Scientist: The target is a bacterial acyltransferase: MKIIFNSNKLTKKGAKVGLLSIIGDVKIEARNLSGLNIGEECSLGKVEIALHDKVTIGNRVVLNDGVVLLTASHSLSDPKWRHKKSPISIGDYAWIATNSIILPGVTIGKGAVVGAGAVVREDIPDYAIVTGNPAKIVENRNRTDTLDYSPVLFNAPFEAWVGKKI

The starting minibinder is: SVEEVRKKLEELAEKLAEEVKKDGKLTFDDVVRFVKEVGLIPYDPYAALLKQRDHYILMLKLKTKNGEVLALIRVDAKELKGRVTSMVEQ

Structure prediction before any mutation:
Amino acid sequence: MKIIFNSNKLTKKGAKVGLLSIIGDVKIEARNLSGLNIGEECSLGKVEIALHDKVTIGNRVVLNDGVVLLTASHSLSDPKWRHKKSPISIGDYAWIATNSIILPGVTIGKGAVVGAGAVVREDIPDYAIVTGNPAKIVENRNRTDTLDYSPVLFNAPFEAWVGKKI
Amino acid sequence: SVEEVRKKLEELAEKLAEEVKKDGKLTFDDVVRFVKEVGLIPYDPYAALLKQRDHYILMLKLKTKNGEVLALIRVDAKELKGRVTSMVEQ
């Protein structure tokens, strides 16, 4: 029942969370969660979100443990070091692997893969695979554009405590 | 075959929606009954039924000769429609 519990905790604070999304122990820095939208059938691990601008997550998105989403920073060239906020958008079927950091204003395309430990500061095309810091597109490798899976089916805690043999 | 399993799952989804239309609810006993009716017992089914908001969600694991089929069926209790929304053979 932790699935329903964590989703309800977010929606009570103003977030939108779609059906069957599995929300782990997320840490959200925000005054309220009205800027957070998570689609259906997502799997979020221990994720940190600095919610100073909108974060929009599509359907069937996977965010592994240690992923950090940042929506605020400062301009390198601003002599007054003023706060700069920009939204993050993550497309359907995106997979953001362990300990990756997504910087303010980044759009992650549908089906894109962010390799473990990557730091993403530029938009990632649909189905592209990126790695490293700064994240770079892996040449001549794209994900299939016929993705048709639900991360929920592969979440062991969900499967292990709700099922019965017939 | 995978095609045969998909047809049985689609039939199951329809029967589950009809039961919600008739009864206003769906129970695990209903799932067991309809799994038997559509001929899924030979696949040694393992099932989980969940209700969230206006949807019943059924997760199925079926054993086949080539491995396992994982399936997700959603029944919208307002629209009274059932669909196989995910099916993966592994």
């Amino acid at each position: 029942m932790k699935i329903i519990f964590n989703s309800n905790k977010l929606t009570k604070k103003g977030a939108k969370v779609g059906l069957l999304s599995i929300i782990g122990d997320v840490k959200i820095e925000a005054r309220n969660l009205s800027g957070l939208n998570i689609g259906e059938e997502c799997s979020l691990g221990k994720v940190e979100i600095a919610l100073h601008d909108k974060v929009t997550i599509g359907n069937r998105v996977v965010l592994n443990d240690g992923v950090v989403l940042l929506t605020a920073s400062h301009s390198l060239s601003d002599p007054k070091w003023r706060h700069k906020k920009s939204p993050i958008s993550i497309g359907d079927y995106a997979w953001i692997a362990t300990n990756s950091i997504i910087l303010p204003g980044v759009t992650i395309g549908k089906g894109a893969v962010v390799g473990a430990g990557a730091v993403v500061r530029e938009d990632i095309p649909d189905y592209a695979i990126v790695t490293g810091n700064p994240a770079k597109i892996v040449e001549n490798r794209n994900r299939t554009d016929t993705l048709d899976y639900s991360p929920v089916l592969f979440n062991a805690p969900f499967e292990a405590w709700v099922g019965k043999k017939i | 075959s995978v095609e045969e399993v998909r047809k049985k799952l689609e039939e199951l989804a329809e029967k589950l929606a009809e039961e919600v239309k008739k009864d206003g609810k769906l129970t695990f006993d209903d799932v067991v009954r309809f799994v038997k009716e559509v001929g899924l017992i030979p696949y040694d089914p393992y099932a989980a039924l969940l209700k969230q908001r206006d949807h019943y969600i059924l997760m199925l694991k079926l054993k086949t000769k080539n491995g396992e089929v994982l399936a997700l069926i959603r029944v919208d209790a307002k629209e009274l429609k059932g669909r196989v929304t995910s099916m993966v053979e592994q």

How does it sit?

Colleague: All structures and binding outcomes here are computed, not measured. The binder's strands cover the target's Leu19, Leu20, Leu153 and Phe158, and binder Arg74 pairs with target Glu40 and Glu41. The binder's second helix and the following loop hold the target's tail, Gly163 to Ile166. Each step is compared with the reference, the best design so far. Mutated residues are always the binder's, and their contacts the target's.

Scientist: The first step is Asp44 to Gly, Lys61 to Val, Leu72 to Asn and Gln90 to Asn. Asp44 pairs with Lys165, Lys61 has no steady partner, Leu72 packs against Leu20 and Leu153, and Gln90 grazes Phe154. Does this enhance binding?

Colleague: No, predicted binding drops, and no reliable pose emerges. Losing a salt bridge or placing a polar amide between leucines could each hurt.

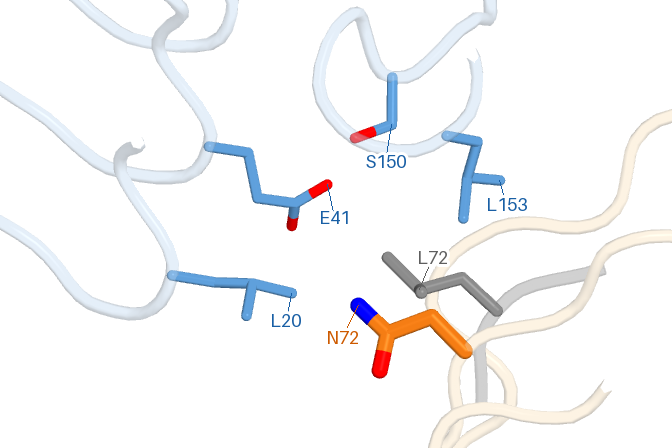
Leu72 to Asn near target Leu20, Glu41 and Leu153, with the old side chain gray, the new orange and target residues blue. Throughout, dashed lines are the polar contacts of just the one model drawn; the text follows the consensus of the predictions, so the two can differ.

Scientist: Any penalty from Val32 to Ser and Ala47 to Leu? Both touch Ile166, and Ala47 makes a backbone hydrogen bond with Lys164.

Colleague: Yes, a predicted penalty, with the placement uncertain. Serine offers less hydrophobic surface, and leucine may crowd the tail.

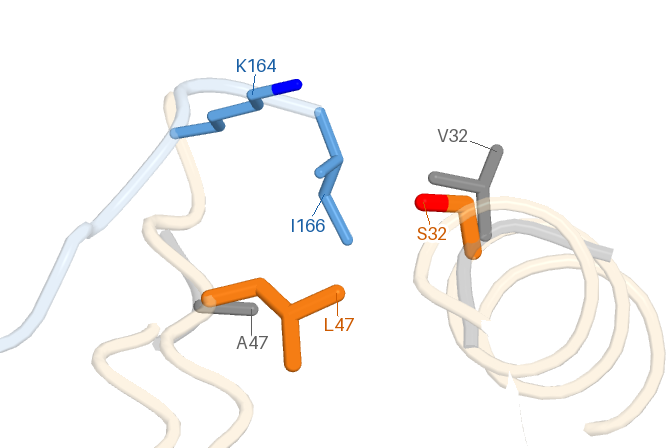
Val32 to Ser and Ala47 to Leu, with target Lys164 and Ile166.

Scientist: Leu70 rests on Leu153, and Gln90 brushes Phe154. Will Leu70 to Arg and Gln90 to Arg engage the target more strongly?

Colleague: No, about as strongly in the model, so the reference stays. Arg70 packs against Leu153 and Phe158, bonds to the Leu153 backbone and pairs with Glu159, while Arg90 finds no steady partner. Binder Tyr46 loses its bond to Gly163, perhaps offsetting the gains.

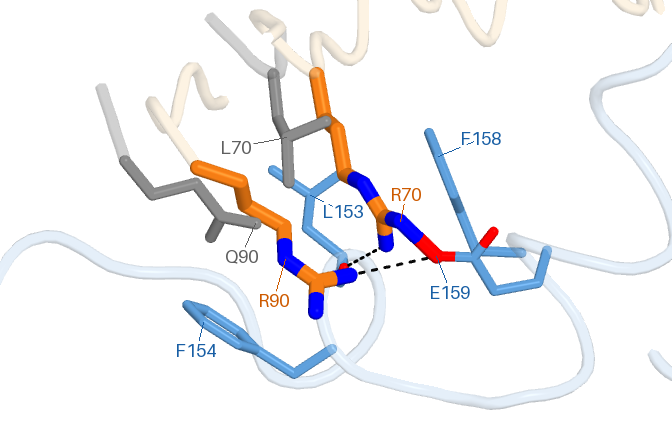
Leu70 to Arg and Gln90 to Arg, with target Leu153, Phe154, Phe158 and Glu159.

Scientist: Next are Leu50 to Phe and Thr85 to Ser. Leu50 skims Ile4 and Leu20, and Thr85's backbone bonds to Arg60. Is this a poorer binder?

Colleague: No, it is predicted to be better and becomes the reference. Phe50 lies against Met1 and Leu20, while Ser85 keeps the backbone bond and adds hydrogen bonds to Glu41 and Arg60. The larger ring may fill spare room, though either mutation could be responsible.

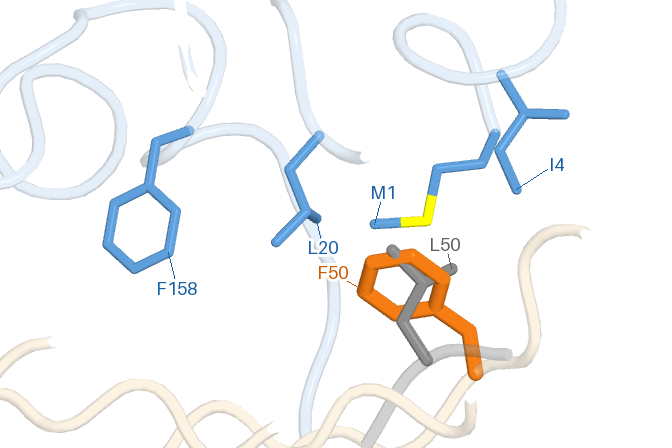
Leu50 to Phe, with target Met1, Ile4, Leu20 and Phe158.

Scientist: Are Ile41 to Pro and Leu72 to Glu expected to enhance or reduce affinity? Ile41 grazes Ile166, and Leu72 contacts Leu20 and Leu153.

Colleague: They are expected to reduce it sharply, with no dependable pose. Leu72's hydrophobic surroundings probably disfavor a charge, and proline may distort the loop.

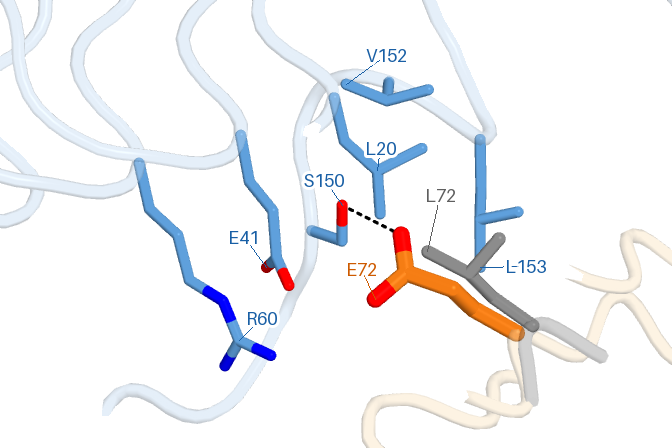
Leu72 to Glu, with target Leu20, Glu41, Arg60 and Leu153.

Scientist: Tyr46 lies against Trp161, Lys164 and Lys165. Gln52 touches Ile4 and Leu19 and bonds to Leu20's backbone. Do Tyr46 to His and Gln52 to Ile enhance binding?

Colleague: No, they reduce predicted binding. His46 lies along Val162 to Lys165, but Ile52 keeps only Leu19. Binder Phe50 also leaves Leu20, so a looser fit there may contribute.

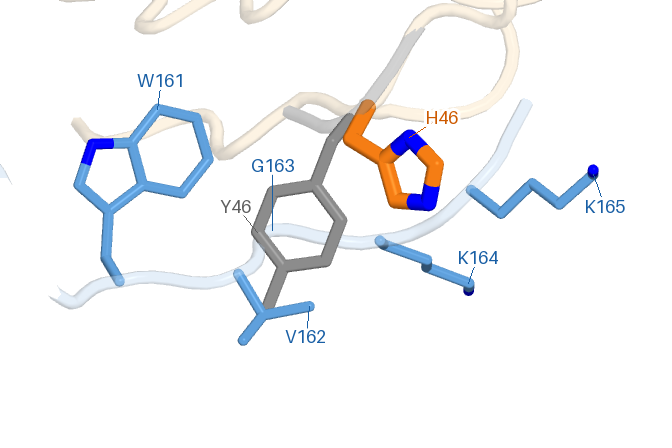
Tyr46 to His, with target Trp161 through Lys165.

Scientist: Any penalty from Ala47 to Pro and Arg74 to Leu? Ala47 holds Lys164 and Ile166, while Arg74 touches Leu20 and pairs with Glu40 and Glu41.

Colleague: Yes, a large predicted penalty, and the pose is unresolved. Proline has no backbone NH to donate, and leucine cannot form salt bridges, so both sites may suffer.

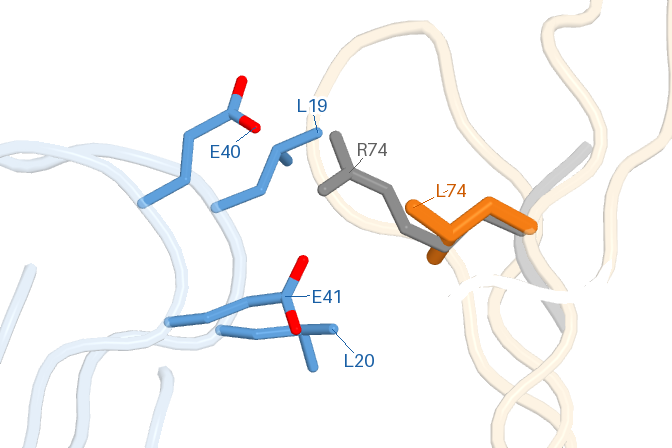
Arg74 to Leu, with target Leu19, Leu20, Glu40 and Glu41.

Scientist: Now Val32 to Met, Gln52 to Trp, Leu72 to Tyr and Ser85 to Trp. The old residues contact, respectively, Ile166; Ile4, Leu19 and Leu20; Leu20 and Leu153; and Glu41 and Arg60. Will the binder engage more strongly?

Colleague: No, far less strongly in the prediction, without a trustworthy pose. Every replacement is larger, so crowding is plausible.

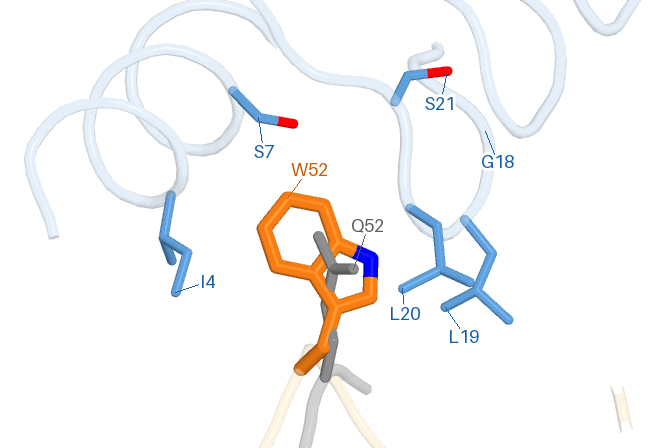
Gln52 to Trp, with target Ile4, Ser7, Leu19 and Leu20.

Scientist: Consider Ala48 to His, Arg53 to Asn, Ile57 to Val and Arg74 to Trp. Ala48 touches Trp161; Arg53 contacts Ser7, Val17 and Leu19; Ile57 and Arg74 meet Leu20; and Arg74 pairs with Glu40 and Glu41. A poorer binder?

Colleague: Yes, much poorer as modelled, with no settled placement. Losing Arg74's charge is one suspect among several.

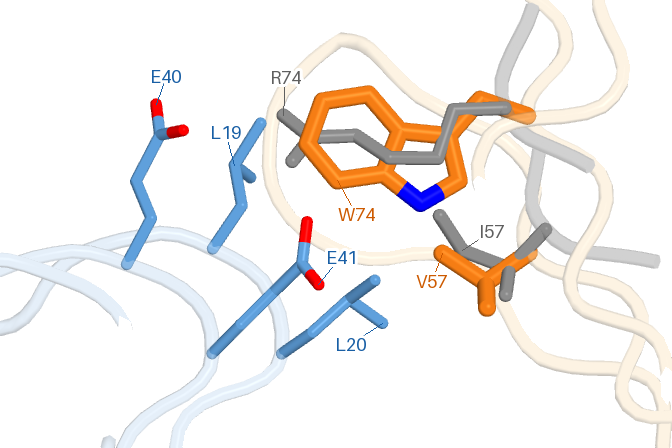
Arg74 to Trp and Ile57 to Val, with target Leu19, Leu20, Glu40 and Glu41.

Scientist: What about Ala47 to Leu, Ala48 to Ser, Arg53 to Lys and Gln90 to Glu? Ala47 holds Lys164 and Ile166, Ala48 meets Trp161, Arg53 contacts Ser7, Val17 and Leu19, and Gln90 brushes Phe154. Enhancing or reducing?

Colleague: Expected to be strongly reducing, with an uncertain pose. Leu47 features in a second loss, hinting at limited room, but it is never tested alone.

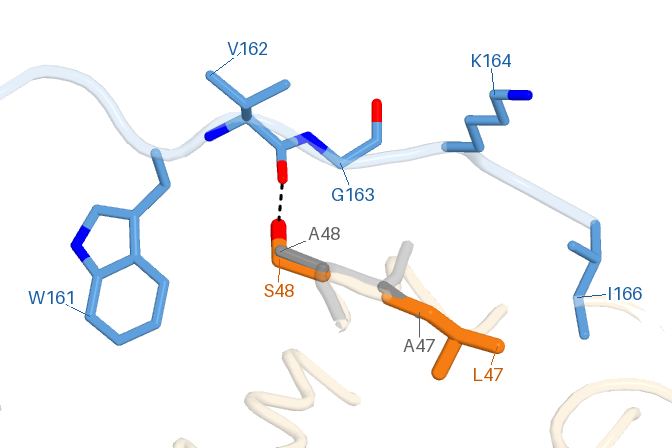
Ala47 to Leu and Ala48 to Ser, with target Trp161, Lys164 and Ile166.

Scientist: Ala48 rests on Trp161, and Met87 only just reaches Leu153. Do Ala48 to Lys and Met87 to Lys enhance binding?

Colleague: Yes, predicted binding improves, and both enter the reference. Lys48 stays against Trp161. Lys87 packs along Leu153 and Phe154, bonds to Leu153's backbone and pairs with Glu159. Lysine's hydrocarbon stem and charged tip seem suited to this mixed surface.

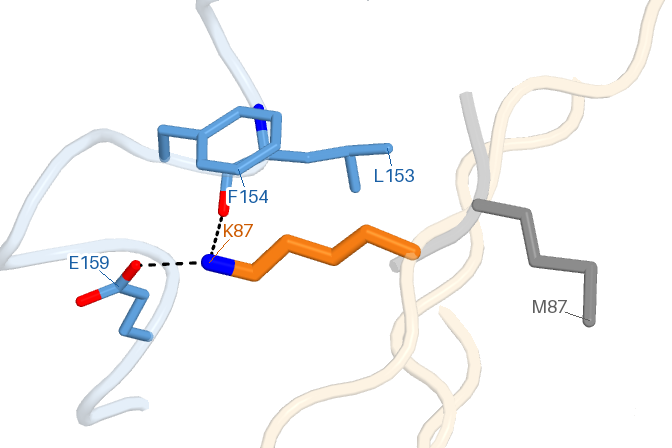
Met87 to Lys, with the old binder laid onto the new pose beside target Leu153, Phe154 and Glu159.

Scientist: Any penalty from Tyr46 to Asn and Leu60 to Asp? Tyr46 covers Gly163 to Lys165, and Leu60 skims Trp161.

Colleague: Yes, the model shows a penalty. Asn46 only brushes Val162 and Lys164, Asp60 has no steady partner, and binder Phe28 and Val32 release the tail. That may matter, or aspartate may disturb its strand.

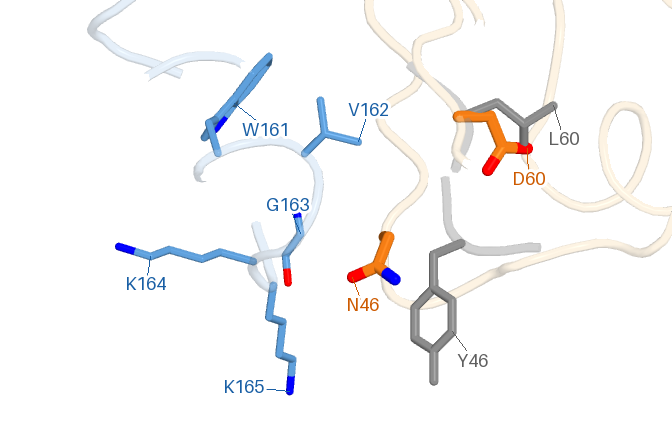
Tyr46 to Asn and Leu60 to Asp, with target Trp161 through Lys165.

Scientist: Next come Tyr46 to Asn, His55 to Asn, Met59 to Ile and Glu68 to Lys. Tyr46 covers Gly163 to Lys165, His55 touches Leu19, Met59 meets Ile3, Phe158 and Trp161, and Glu68 has no steady contact. Stronger engagement?

Colleague: Yes, stronger in the prediction, so all four join the reference. The pose shifts: Ile59 sits against Phe158, Trp161 and Val162, and binder Arg6 pairs with Asp148. Asn55 keeps Leu19, Asn46 grazes Ile166, and Lys68 stays free. Binder Phe28 and Val32 again release the tail, so neither that nor Asn46 rules out a gain, and Asp60 looks the likelier culprit in the previous step.

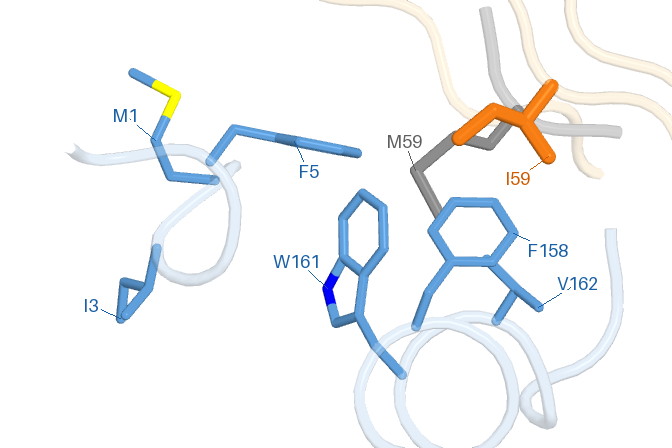
Met59 to Ile, with target Ile3, Phe158, Trp161 and Val162.

Scientist: Arg6 pairs with Asp148, and Ile59 meets Phe158, Trp161 and Val162. Do Arg6 to Lys and Ile59 to Glu make a poorer binder?

Colleague: Yes, a far poorer one in the model, lacking a credible pose. Lysine preserves the charge, so glutamate against that hydrophobic patch is the likelier cause.

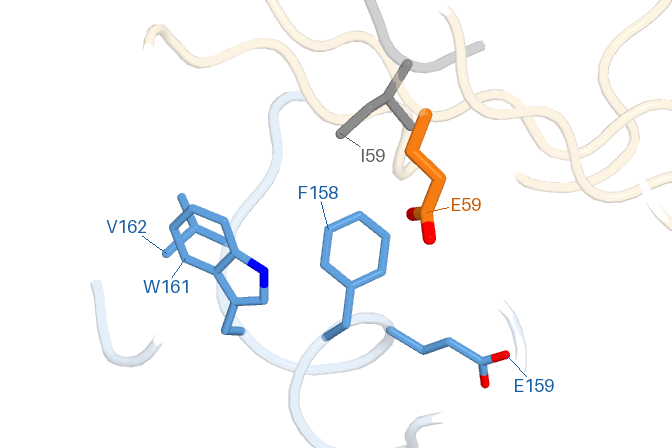
Ile59 to Glu, with target Phe158, Glu159, Trp161 and Val162.

Scientist: Are Arg74 to Met and Lys87 to Tyr enhancing or reducing? Arg74 contacts Leu19, Glu40 and Glu41, and Lys87 contacts Leu153, Phe154 and Glu159.

Colleague: Expected to be greatly reducing. The pose moves, Met74 retains only Leu19, and Tyr87 has no steady contact. Losing the salt bridges to those glutamates probably explains much of it.

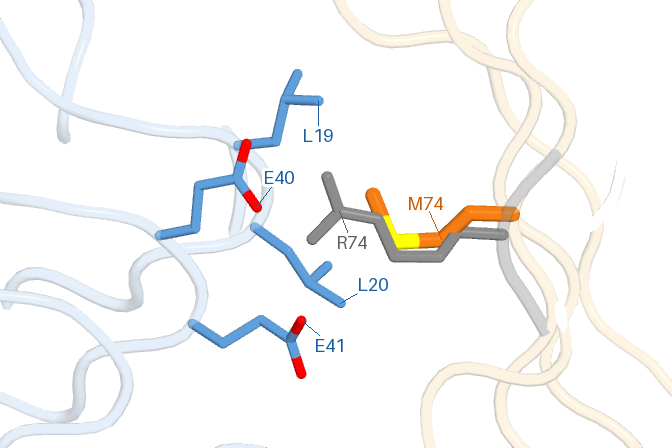
Arg74 to Met, with target Leu19, Leu20, Glu40 and Glu41.

Scientist: Leu70 touches Leu153 and Val162, and Ser86 grazes Leu153. Do Leu70 to Met and Ser86 to Arg enhance binding?

Colleague: No, computed binding falls. Met70 keeps only Leu153, Arg86 gains nothing, and binder Arg6 loses Asp148, suggesting a less snug fit.

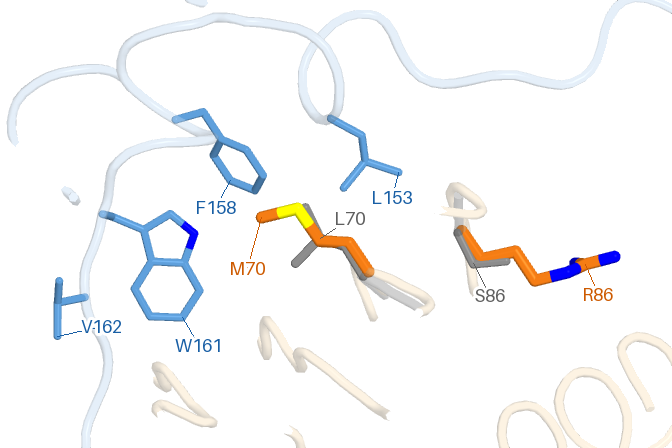
Leu70 to Met and Ser86 to Arg, with target Leu153, Phe158, Trp161 and Val162.

Scientist: Any penalty from Lys48 to Gly and Lys51 to Leu? Lys48 lies against Trp161 and Val162, while Lys51 has no steady partner.

Colleague: Yes, a heavy predicted penalty. Gly48 merely brushes Gly163 and Lys164, and Leu51 finds no partner. Glycine gives up the packing and may loosen the strand.

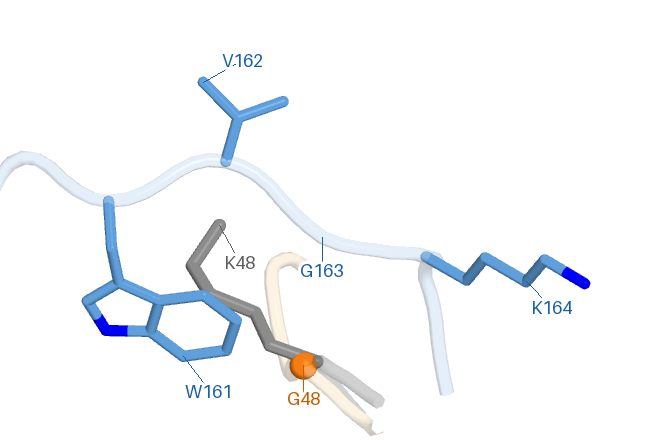
Lys48 to Gly, with target Trp161 through Lys164.

Scientist: Gln52 touches Leu19 and bonds to the backbones of Phe5 and Leu20, while Leu60 makes no steady contact. Will Gln52 to Leu and Leu60 to Phe engage the target more strongly?

Colleague: Yes, more strongly as predicted, and both are kept. Leu52 trades the hydrogen bonds for packing against Phe5 and Leu19, and binder Arg53 regains Leu19. Phe60 has no steady contact, so any contribution is probably indirect. Isoleucine at 52 was part of an earlier loss, so shape or context may matter beyond hydrophobicity.

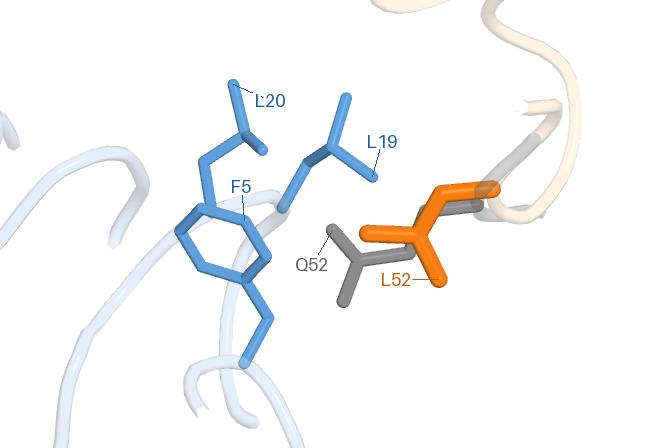
Gln52 to Leu, with target Phe5, Leu19 and Leu20.

Scientist: Which design is best overall?

Colleague: That last one, predicted to bind far better than the start, with a confident interface: SVEEVRKKLEELAEKLAEEVKKDGKLTFDDVVRFVKEVGLIPYDPNAKLFKLRDNYILIFKLKTKNGKVLALIRVDAKELKGRVSSKVEQ

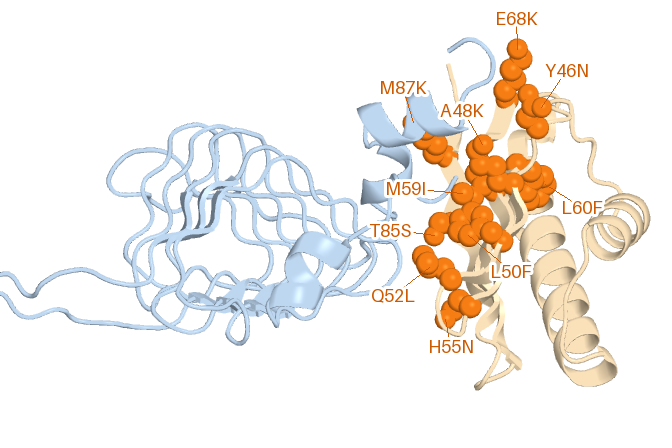
The final complex, with the target pale blue, the binder pale orange and side chains differing from the start as orange spheres.

Scientist: What does this target want from a binder?

Colleague: The predictions favor a hydrophobic strand face bordered by positive charges. Binder Phe50, Leu52 and Ile57 cover the target's Phe5, Leu19 and Leu20. Binder Ile59 and the long stem of Lys48 meet Trp161 and Val162, while binder Leu70 and Leu72 meet Leu153. Around them, binder Arg74 pairs with Glu40 and Glu41, Lys87 with Glu159, and Arg6 with Asp148. Binder Arg53 bonds to Val17's backbone, and the small, polar Ser85 to Arg60.

The predictions disfavor acids at binder positions 59 and 72, glycine at 48, leucine or proline at 47, removing Arg74's charge and enlarging several interface residues at once. Since mutations always come in groups, each of these preferences is an inference.